The starting design was a nanobody of 116 residues, modelled against a PqqD family protein from unclassified Theionarchaea, possibly just one domain of it.

Target: MRLFVVKTGGRTLRVRKEDFGCAILDRDLYVEGNETVYKVLELFSQGKTLEEAIHILAERENASPEEVRKDVLSLIKMFNDFGWFCEFTETEGE

Starting nanobody: QVQLQESGGGLVQPGGSLRLSCAASGDTFSIIYVGWYRQSPGKQRELVATITRGGDTLHVYSVKGRFTISRENAKNAWYLQMNSLKPEDTGVYYCHARLRGDRNSWGQGTQVTVSS

The predicted pose of the binder on its target:
Amino acid sequence: MRLFVVKTGGRTLRVRKEDFGCAILDRDLYVEGNETVYKVLELFSQGKTLEEAIHILAERENASPEEVRKDVLSLIKMFNDFGWFCEFTETEGE
Amino acid sequence: QVQLQESGGGLVQPGGSLRLSCAASGDTFSIIYVGWYRQSPGKQRELVATITRGGDTLHVYSVKGRFTISRENAKNAWYLQMNSLKPEDTGVYYCHARLRGDRNSWGQGTQVTVSS
Repeated sequence: MRLFVVKTGGRTLRVRKEDFGCAILDRDLYVEGNETVYKVLELFSQGKTLEEAIHILAERENASPEEVRKDVLSLIKMFNDFGWFCEFTETEGE
Repeated sequence: QVQLQESGGGLVQPGGSLRLSCAASGDTFSIIYVGWYRQSPGKQRELVATITRGGDTLHVYSVKGRFTISRENAKNAWYLQMNSLKPEDTGVYYCHARLRGDRNSWGQGTQVTVSS
């Protein structure tokens, strides 16, 4: 599944896997991201929590969870600045 | 409290190359990600590419395969390698830094002109 719904602002990002990473369509904005951009968007679309996504990426890339956390948080900030904000499940689960 | 200085713009023929540089000084630890934007005459400033602290990138489709954003953490510097330049790439290119605390910093811009 390469499509997910952006709940803030009613956005729908269409994400296609590519050899270099991904292609992303957001209304009229068409951008291409690297492989990590794809993986983060994919994990988010699957309903993973931030902590789950960090753990999965750290294992896949043989990287420390601490380094991955910093990278993912920066990337999420960039996504949110574009208005790609997706609703995260709160830690309280409710 | 973050200052950005662009360099590397100029006049180039179609098909040519340029490398833009953006050097940051001040509280560079606060930088979350850096981007290049451009503004053509009569148009709004538009995104070209961004790169996070961790090296993750986005490029607008119109520059796919032609432009590459990169960073050199040790120098607090970011680059935009521009290959296969086209007349539509003409404009003022700005370095942008997104800072912690919902702040932004912008360079003064560097002119890129692609003309035969």

Numbering is sequential along each chain, not by an antibody scheme. The structures, and the effect of each substitution on binding, were computed rather than measured.

The nanobody's CDR2 and adjoining framework ran along a target strand, with Thr57, His59 and Tyr61 making backbone hydrogen bonds to the target's Asn34, Glu32 and Tyr30. Beside this, the binder's Ile32, Tyr33, Leu47, Thr50, Thr52 and Leu58 covered a target helix from Ser74 to Phe82. Salt bridges joined the binder's Lys64, Arg98 and Asp102 to the target's Glu32, Asp81 and Lys77, respectively.

## Trial 1: positions 32 and 102

Changing isoleucine 32 to glycine in CDR1 and aspartate 102 to phenylalanine in CDR3 made predicted binding much weaker. Packing against the target's Ser74 and Lys77 all but vanished, and the salt bridge to Lys77 was lost. Either loss could have been responsible.

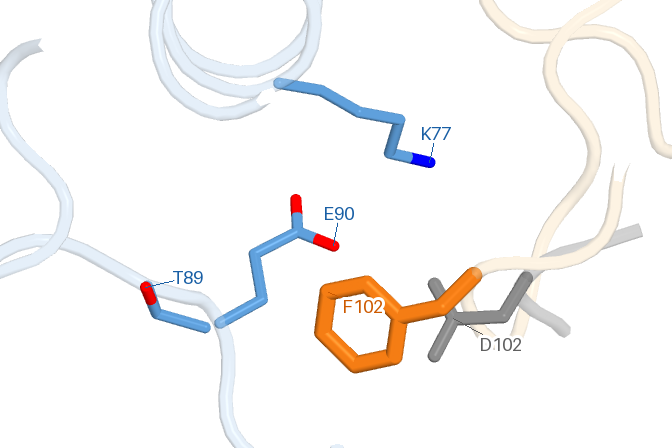
Aspartate 102 to phenylalanine, with the old side chain gray, the new one orange and the target's Lys77, Thr89 and Glu90 blue. These views use one predicted model apiece and draw its polar contacts as dashes; the text follows the consensus of the predictions, so the two can differ.

## Trial 2: position 58

Leucine 58 to asparagine, in CDR2, was predicted to be severely damaging, and left no reliable pose. Leucine had rested against the target's Val37, Met78 and Phe82, where a polar amide would probably shed water without finding replacement hydrogen bonds.

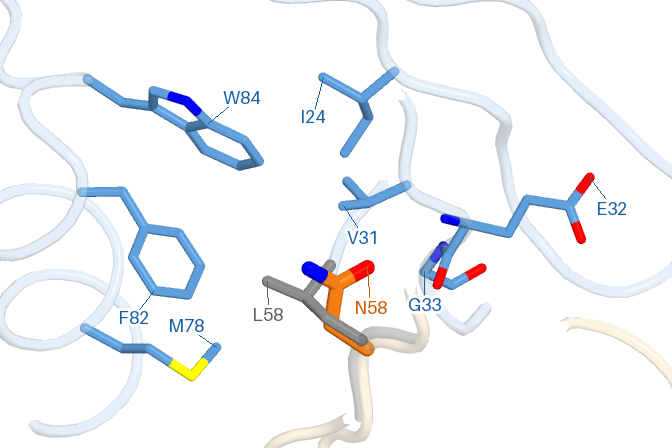
Leucine 58 to asparagine, overlaid on the earlier pose, with target Val31, Met78 and Phe82.

## Trial 3: position 54

Glycine 54 to tyrosine, in CDR2, was predicted to be tolerated. Glycine had only grazed the target's Asp71, whereas the ring lay against Lys70 and Asp71, and the binder's Leu58 lost touch with target Val37. With no net gain, the starting design stayed.

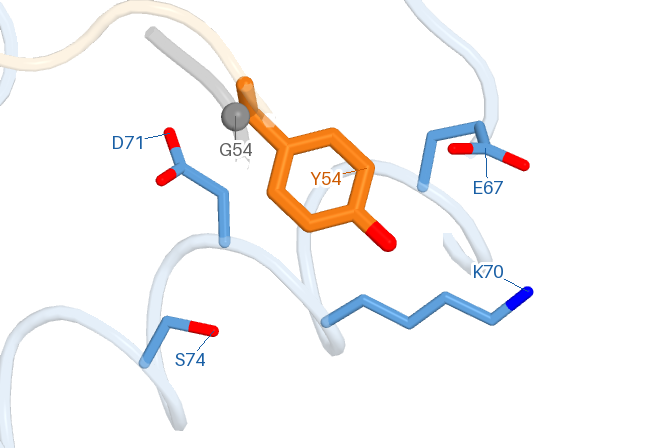
Glycine 54 to tyrosine beside target Lys70 and Asp71.

## Trial 4: positions 58 and 102

Leucine 58 to methionine with aspartate 102 to tyrosine left predicted binding about unchanged, and the pair was not kept. Methionine, flexible and nonpolar, held the target's Met78 and Phe82 and exchanged Val37 for Val31, Phe79 and Trp84. Tyrosine traded the salt bridge with target Lys77 for packing on Thr89. The effects may have offset each other.

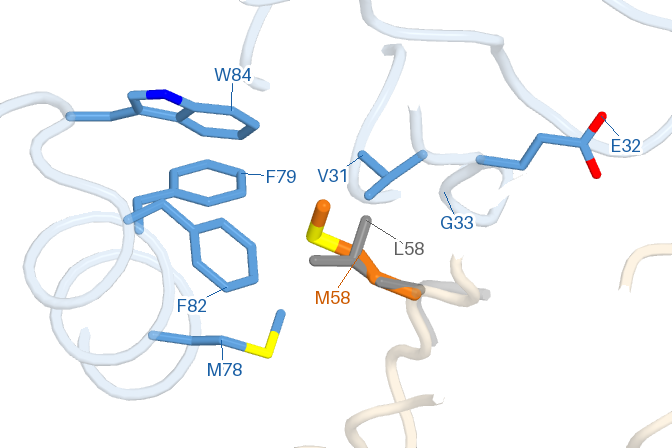
Leucine 58 to methionine among target Val31, Met78, Phe79, Phe82 and Trp84.

## Trial 5: positions 57 and 98

Threonine 57 to valine in CDR2 and arginine 98 to tyrosine in CDR3 gave a far poorer predicted binder, which could not be placed reliably. Threonine had bonded to the target's Asn34 through its backbone, which valine could also do. That casts suspicion on losing arginine's salt bridge to target Asp81, though neither substitution was tested alone.

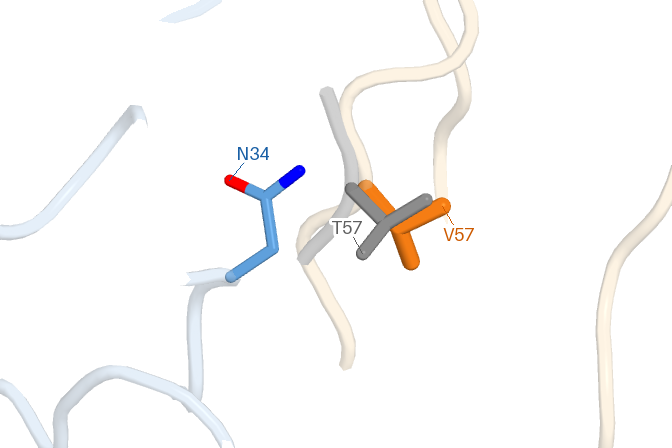
Threonine 57 to valine beside target Asn34.

## Trial 6: positions 54 and 55

With glycine 54 to aspartate and glycine 55 to tryptophan, predicted binding was much weaker and the pose uncertain. The glycines had merely brushed the target's Asp71 and Asn34, so lost contacts explain little. The CDR2 turn may have needed glycine's flexibility or lacked room for tryptophan.

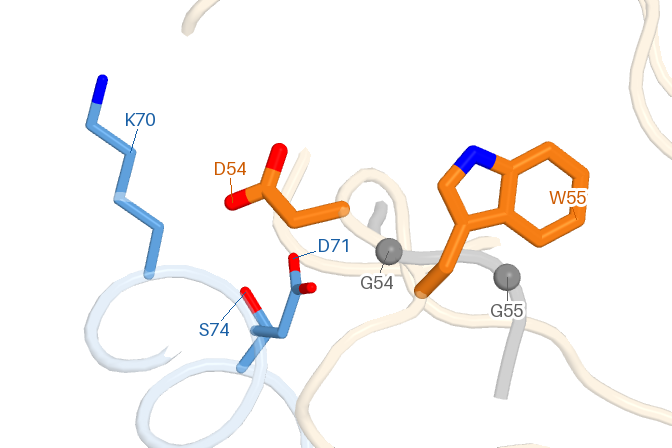
Glycine 54 to aspartate and glycine 55 to tryptophan, overlaid on the earlier pose, with target Lys70, Asp71 and Ser74.

## Trial 7: position 98

Arginine 98 to glutamate was predicted to be damaging. Arginine had paired with the target's Asp81 while sitting near the like charge of Lys77. Glutamate reversed this, pairing with Lys77 and facing Asp81. The Asp81 bridge was apparently worth more, perhaps because the binder's Asp102 already served Lys77.

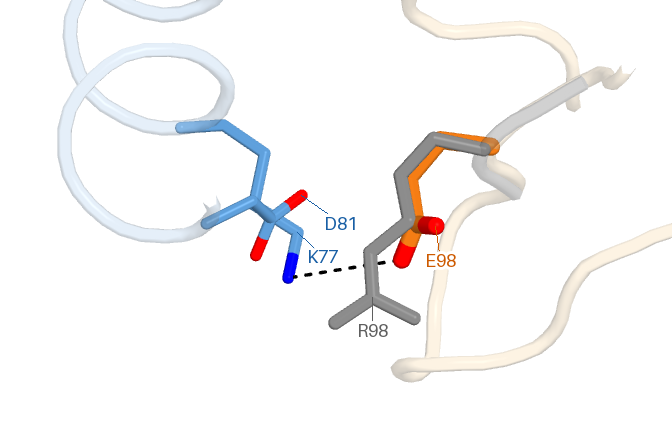
Arginine 98 to glutamate with target Lys77 and Asp81.

## Trial 8: positions 58 and 98

Leucine 58 to tyrosine with arginine 98 to methionine produced a much poorer predicted binder, without a dependable pose. The pair brought a large, polar-tipped ring to the target's Met78 and Phe82 and removed the charge that had paired with Asp81. Either could have hurt.

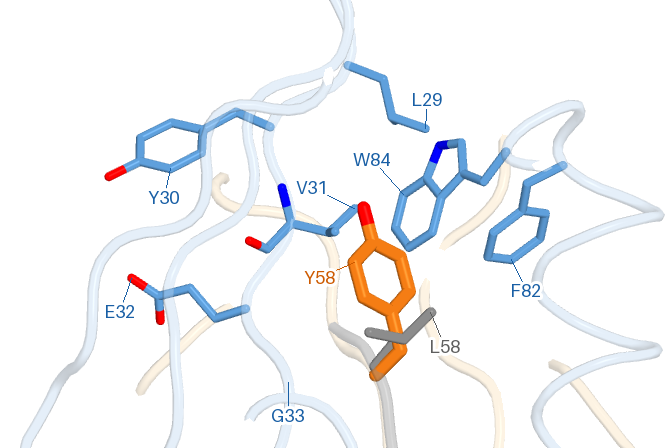
Leucine 58 to tyrosine, overlaid on the earlier pose, with target Val31, Phe82 and Trp84.

## Trial 9: position 54

Glycine 54 to aspartate alone was predicted to be neutral, and was not kept. The new side chain lay against the target's Asp71 despite their like charges. This suggests that the damage in trial 6 came from the binder's Trp55 or from replacing both glycines together.

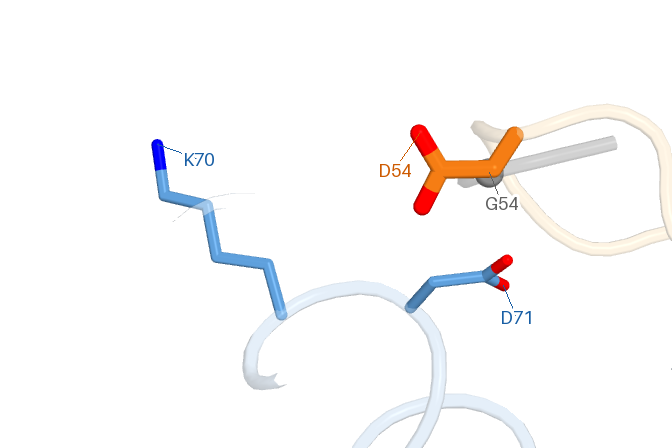
Glycine 54 to aspartate beside target Lys70 and Asp71.

## Trial 10: position 33

Tyrosine 33 to leucine, in CDR1, weakened predicted binding. Tyrosine had packed against the target's Met78 and Asp81 and hydrogen-bonded to the latter. Leucine touched Lys77 and Met78 but no longer reached Asp81, and the binder's Ile32 and Arg98 also lost packing. A broad ring seemed to cover this helix better.

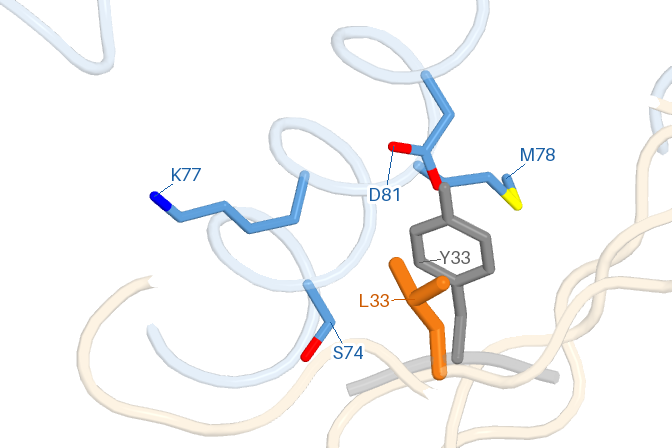
Tyrosine 33 to leucine with target Lys77, Met78 and Asp81.

## Trial 11: position 56

Aspartate 56 to tyrosine, in CDR2, was predicted to be tolerated but brought no advance. Aspartate had hydrogen-bonded to the target's Asn34 and touched Thr36. Tyrosine gave up that bond and spread across Thr36, Val37, Val40, Asp71 and Leu75. The binder's Gly55 and Thr57 gained bonds to Asn34 while its Thr52 and Leu58 lost packing, so gains and losses may have cancelled.

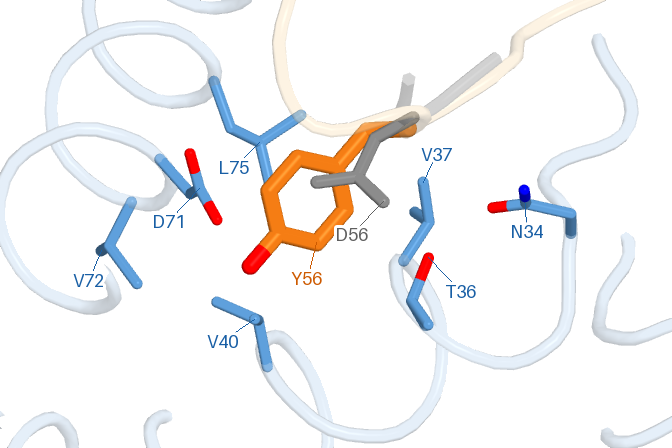
Aspartate 56 to tyrosine among target Thr36, Val37, Val40, Asp71 and Leu75.

## Trial 12: positions 58 and 59

Leucine 58 to glutamate with histidine 59 to aspartate was predicted to be highly damaging, and no credible pose emerged. One acid would have entered the target's hydrophobic patch, and the other replaced the backbone partner of the target's acidic Glu32. Both charge burial and repulsion are plausible causes.

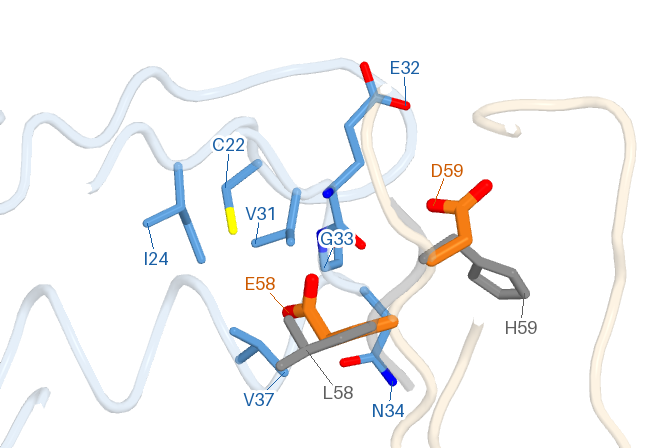
Leucine 58 to glutamate and histidine 59 to aspartate, overlaid on the earlier pose, with target Val31, Glu32 and Val37.

## Trial 13: position 33

Tyrosine 33 to glycine made a far poorer predicted binder, with no trustworthy placement. Nothing remained to cover the target's Met78 and Asp81, which probably explains why glycine fared worse than leucine.

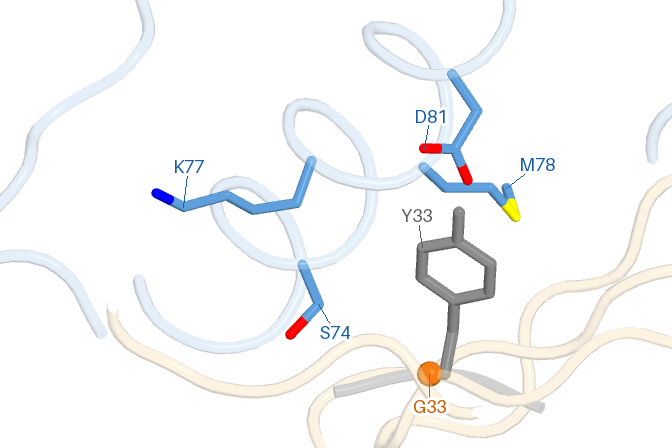
Tyrosine 33 to glycine with target Met78 and Asp81.

## Trial 14: position 58

Predicted binding was much weaker with leucine 58 to tyrosine alone, and the pose was again unresolved. This substitution was therefore enough to account for trial 8. The site around the target's Met78 and Phe82 probably could not accommodate the ring's bulk, its hydroxyl, or both.

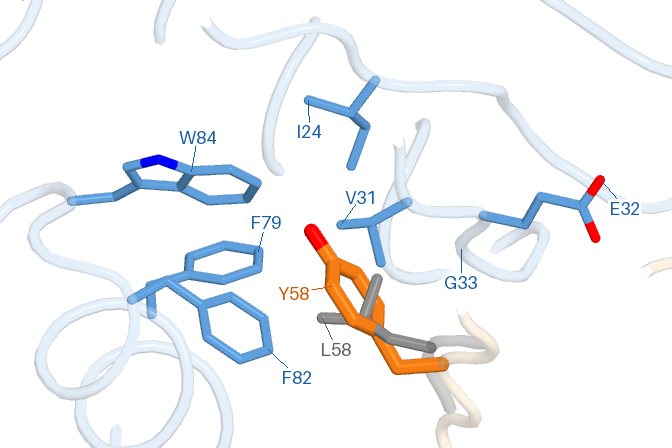
Leucine 58 to tyrosine with target Val31, Phe79, Phe82 and Trp84.

## Trial 15: positions 33 and 58

Tyrosine 33 to phenylalanine with leucine 58 to phenylalanine gave a poorer predicted binder. The binder's Phe33 lost the hydrogen bond to target Asp81 but covered Lys77, Met78 and Asp81. Its Phe58 kept leucine's partners and reached others, including the target's Ile24, Val31 and Trp84, while the salt bridge from Asp102 to target Lys77 disappeared. The larger ring may have shifted the fit.

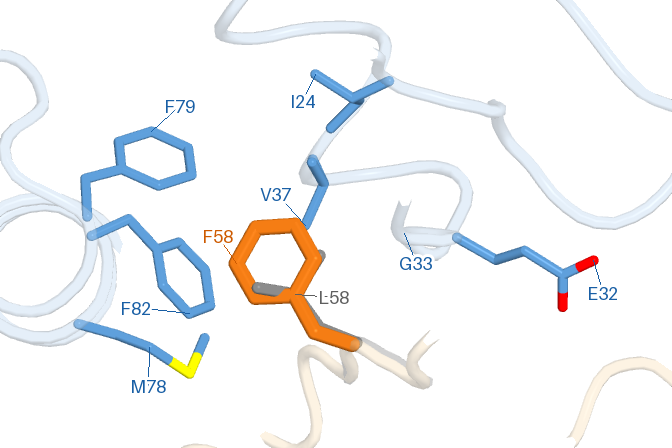
Leucine 58 to phenylalanine among target Ile24, Val37, Met78, Phe79 and Phe82.

## Trial 16: position 56

Aspartate 56 to asparagine was predicted to be advantageous, and this became the best design so far. Asparagine kept the hydrogen bond to the target's Asn34, added one to Thr36 and packed against Leu75. A neutral amide can donate as well as accept hydrogen bonds, and is probably easier to bury here than a carboxylate.

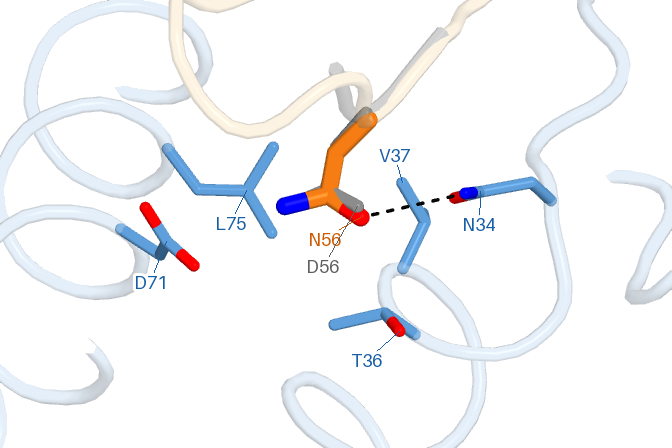
Aspartate 56 to asparagine with target Asn34, Thr36 and Leu75.

## Trial 17: position 52

Threonine 52 to serine, in CDR2 of the Asn56 design, weakened predicted binding and was dropped. Threonine had fitted against the target's Ser74, Leu75 and Met78, which serine scarcely reached. The binder's Thr50 and Asn56 also lost packing, suggesting that the missing methyl group had helped seat the loop.

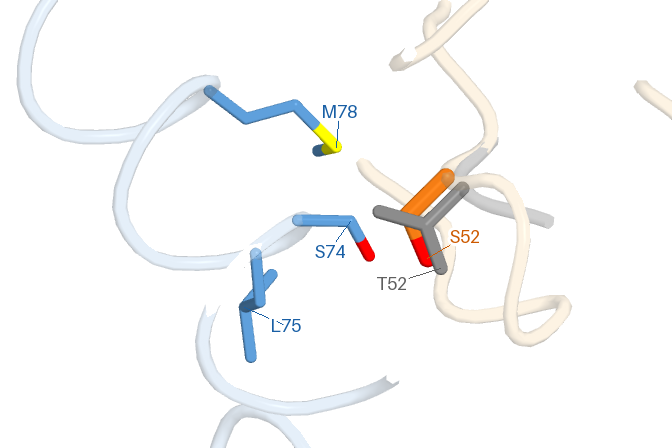
Threonine 52 to serine with target Ser74, Leu75 and Met78.

## Trial 18: positions 33 and 57

Tyrosine 33 to phenylalanine with threonine 57 to isoleucine gave a better predicted binder, and both joined Asn56 in the best design so far. Phenylalanine gave up the hydrogen bond to the target's Asp81 but kept its packing and added Lys77. Isoleucine preserved the backbone pairing with target Asn34 and made a further backbone hydrogen bond to it.

Nearby, the binder's His59 gained a hydrogen bond to target Glu32 and its Leu58 reached Phe79, although Asn56 lost its bond to target Thr36 and its contact with Leu75. Isoleucine's preference for extended backbone may have helped, but neither substitution can be credited alone.

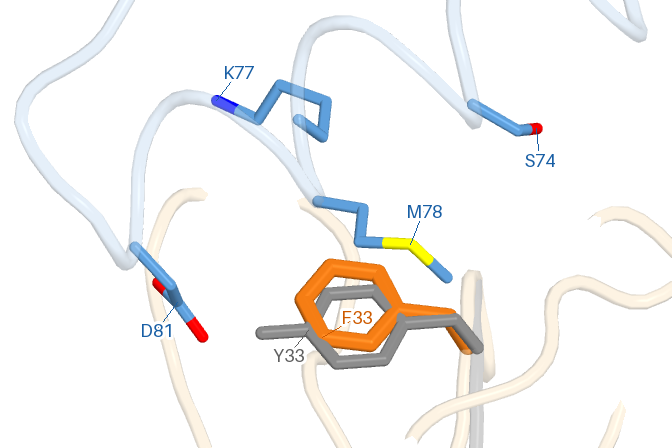
Tyrosine 33 to phenylalanine with target Lys77, Met78 and Asp81.

## Trial 19: positions 58 and 102

Leucine 58 to asparagine with aspartate 102 to tyrosine was predicted to be severely damaging, leaving the pose undetermined. It removed the leucine packed against the target's Met78, Phe79 and Phe82, and the acid paired with Lys77. Asparagine was the likelier cause, given trials 2 and 4.

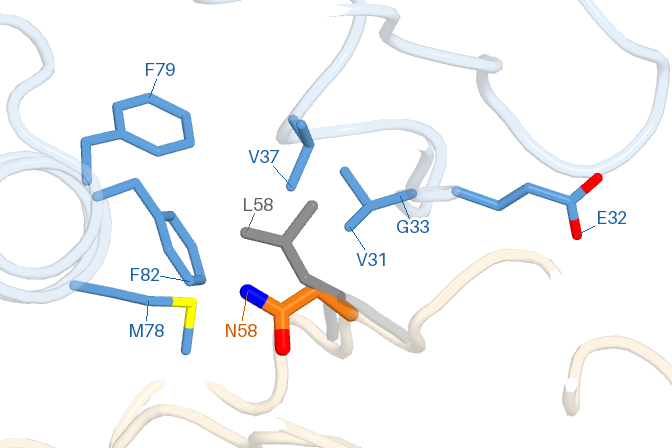
Leucine 58 to asparagine, overlaid on the earlier pose, with target Met78, Phe79 and Phe82.

## The final design

The best design overall came from trial 18 and carried tyrosine 33 to phenylalanine, aspartate 56 to asparagine and threonine 57 to isoleucine. It was a far better predicted binder than the start, with a confidently modelled interface.

Final nanobody: QVQLQESGGGLVQPGGSLRLSCAASGDTFSIIFVGWYRQSPGKQRELVATITRGGNILHVYSVKGRFTISRENAKNAWYLQMNSLKPEDTGVYYCHARLRGDRNSWGQGTQVTVSS

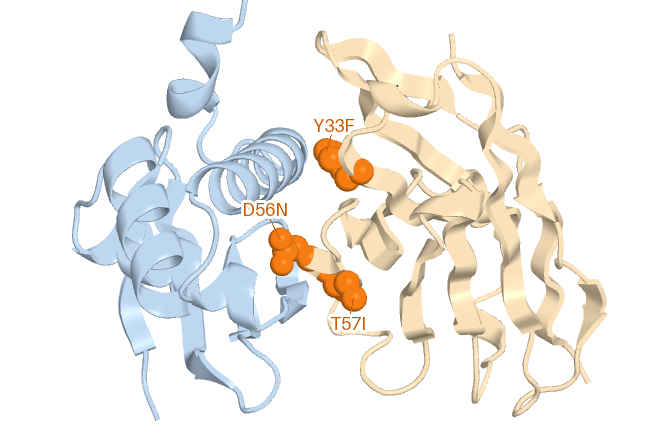
The final complex, with the target pale blue, the binder pale orange and the side chains that differ from the start as orange spheres.

## What this target wants

The predictions favor a binder that pairs its backbone with the target's Tyr30, Glu32 and Asn34 while covering the helix around Met78. Binder position 58 suited a medium-sized nonpolar side chain, leucine or possibly methionine, against the target's Met78, Phe79 and Phe82. Position 33 favored an aromatic ring, with the hydroxyl dispensable, position 52 threonine, and position 56 a neutral amide beside target Asn34. Isoleucine at 57 did well alongside Phe33. The best design also kept Ile32 against the helix, and Lys64, Arg98 and Asp102 opposite the target's Glu32, Asp81 and Lys77.

The predictions argue against polar or aromatic residues at binder position 58, smaller side chains at 33 and 52, an acid at 98, and replacing both glycines at 54 and 55. Extra contact alone was not enough, since tyrosine at 54 or 56 touched more of the target without strengthening predicted binding.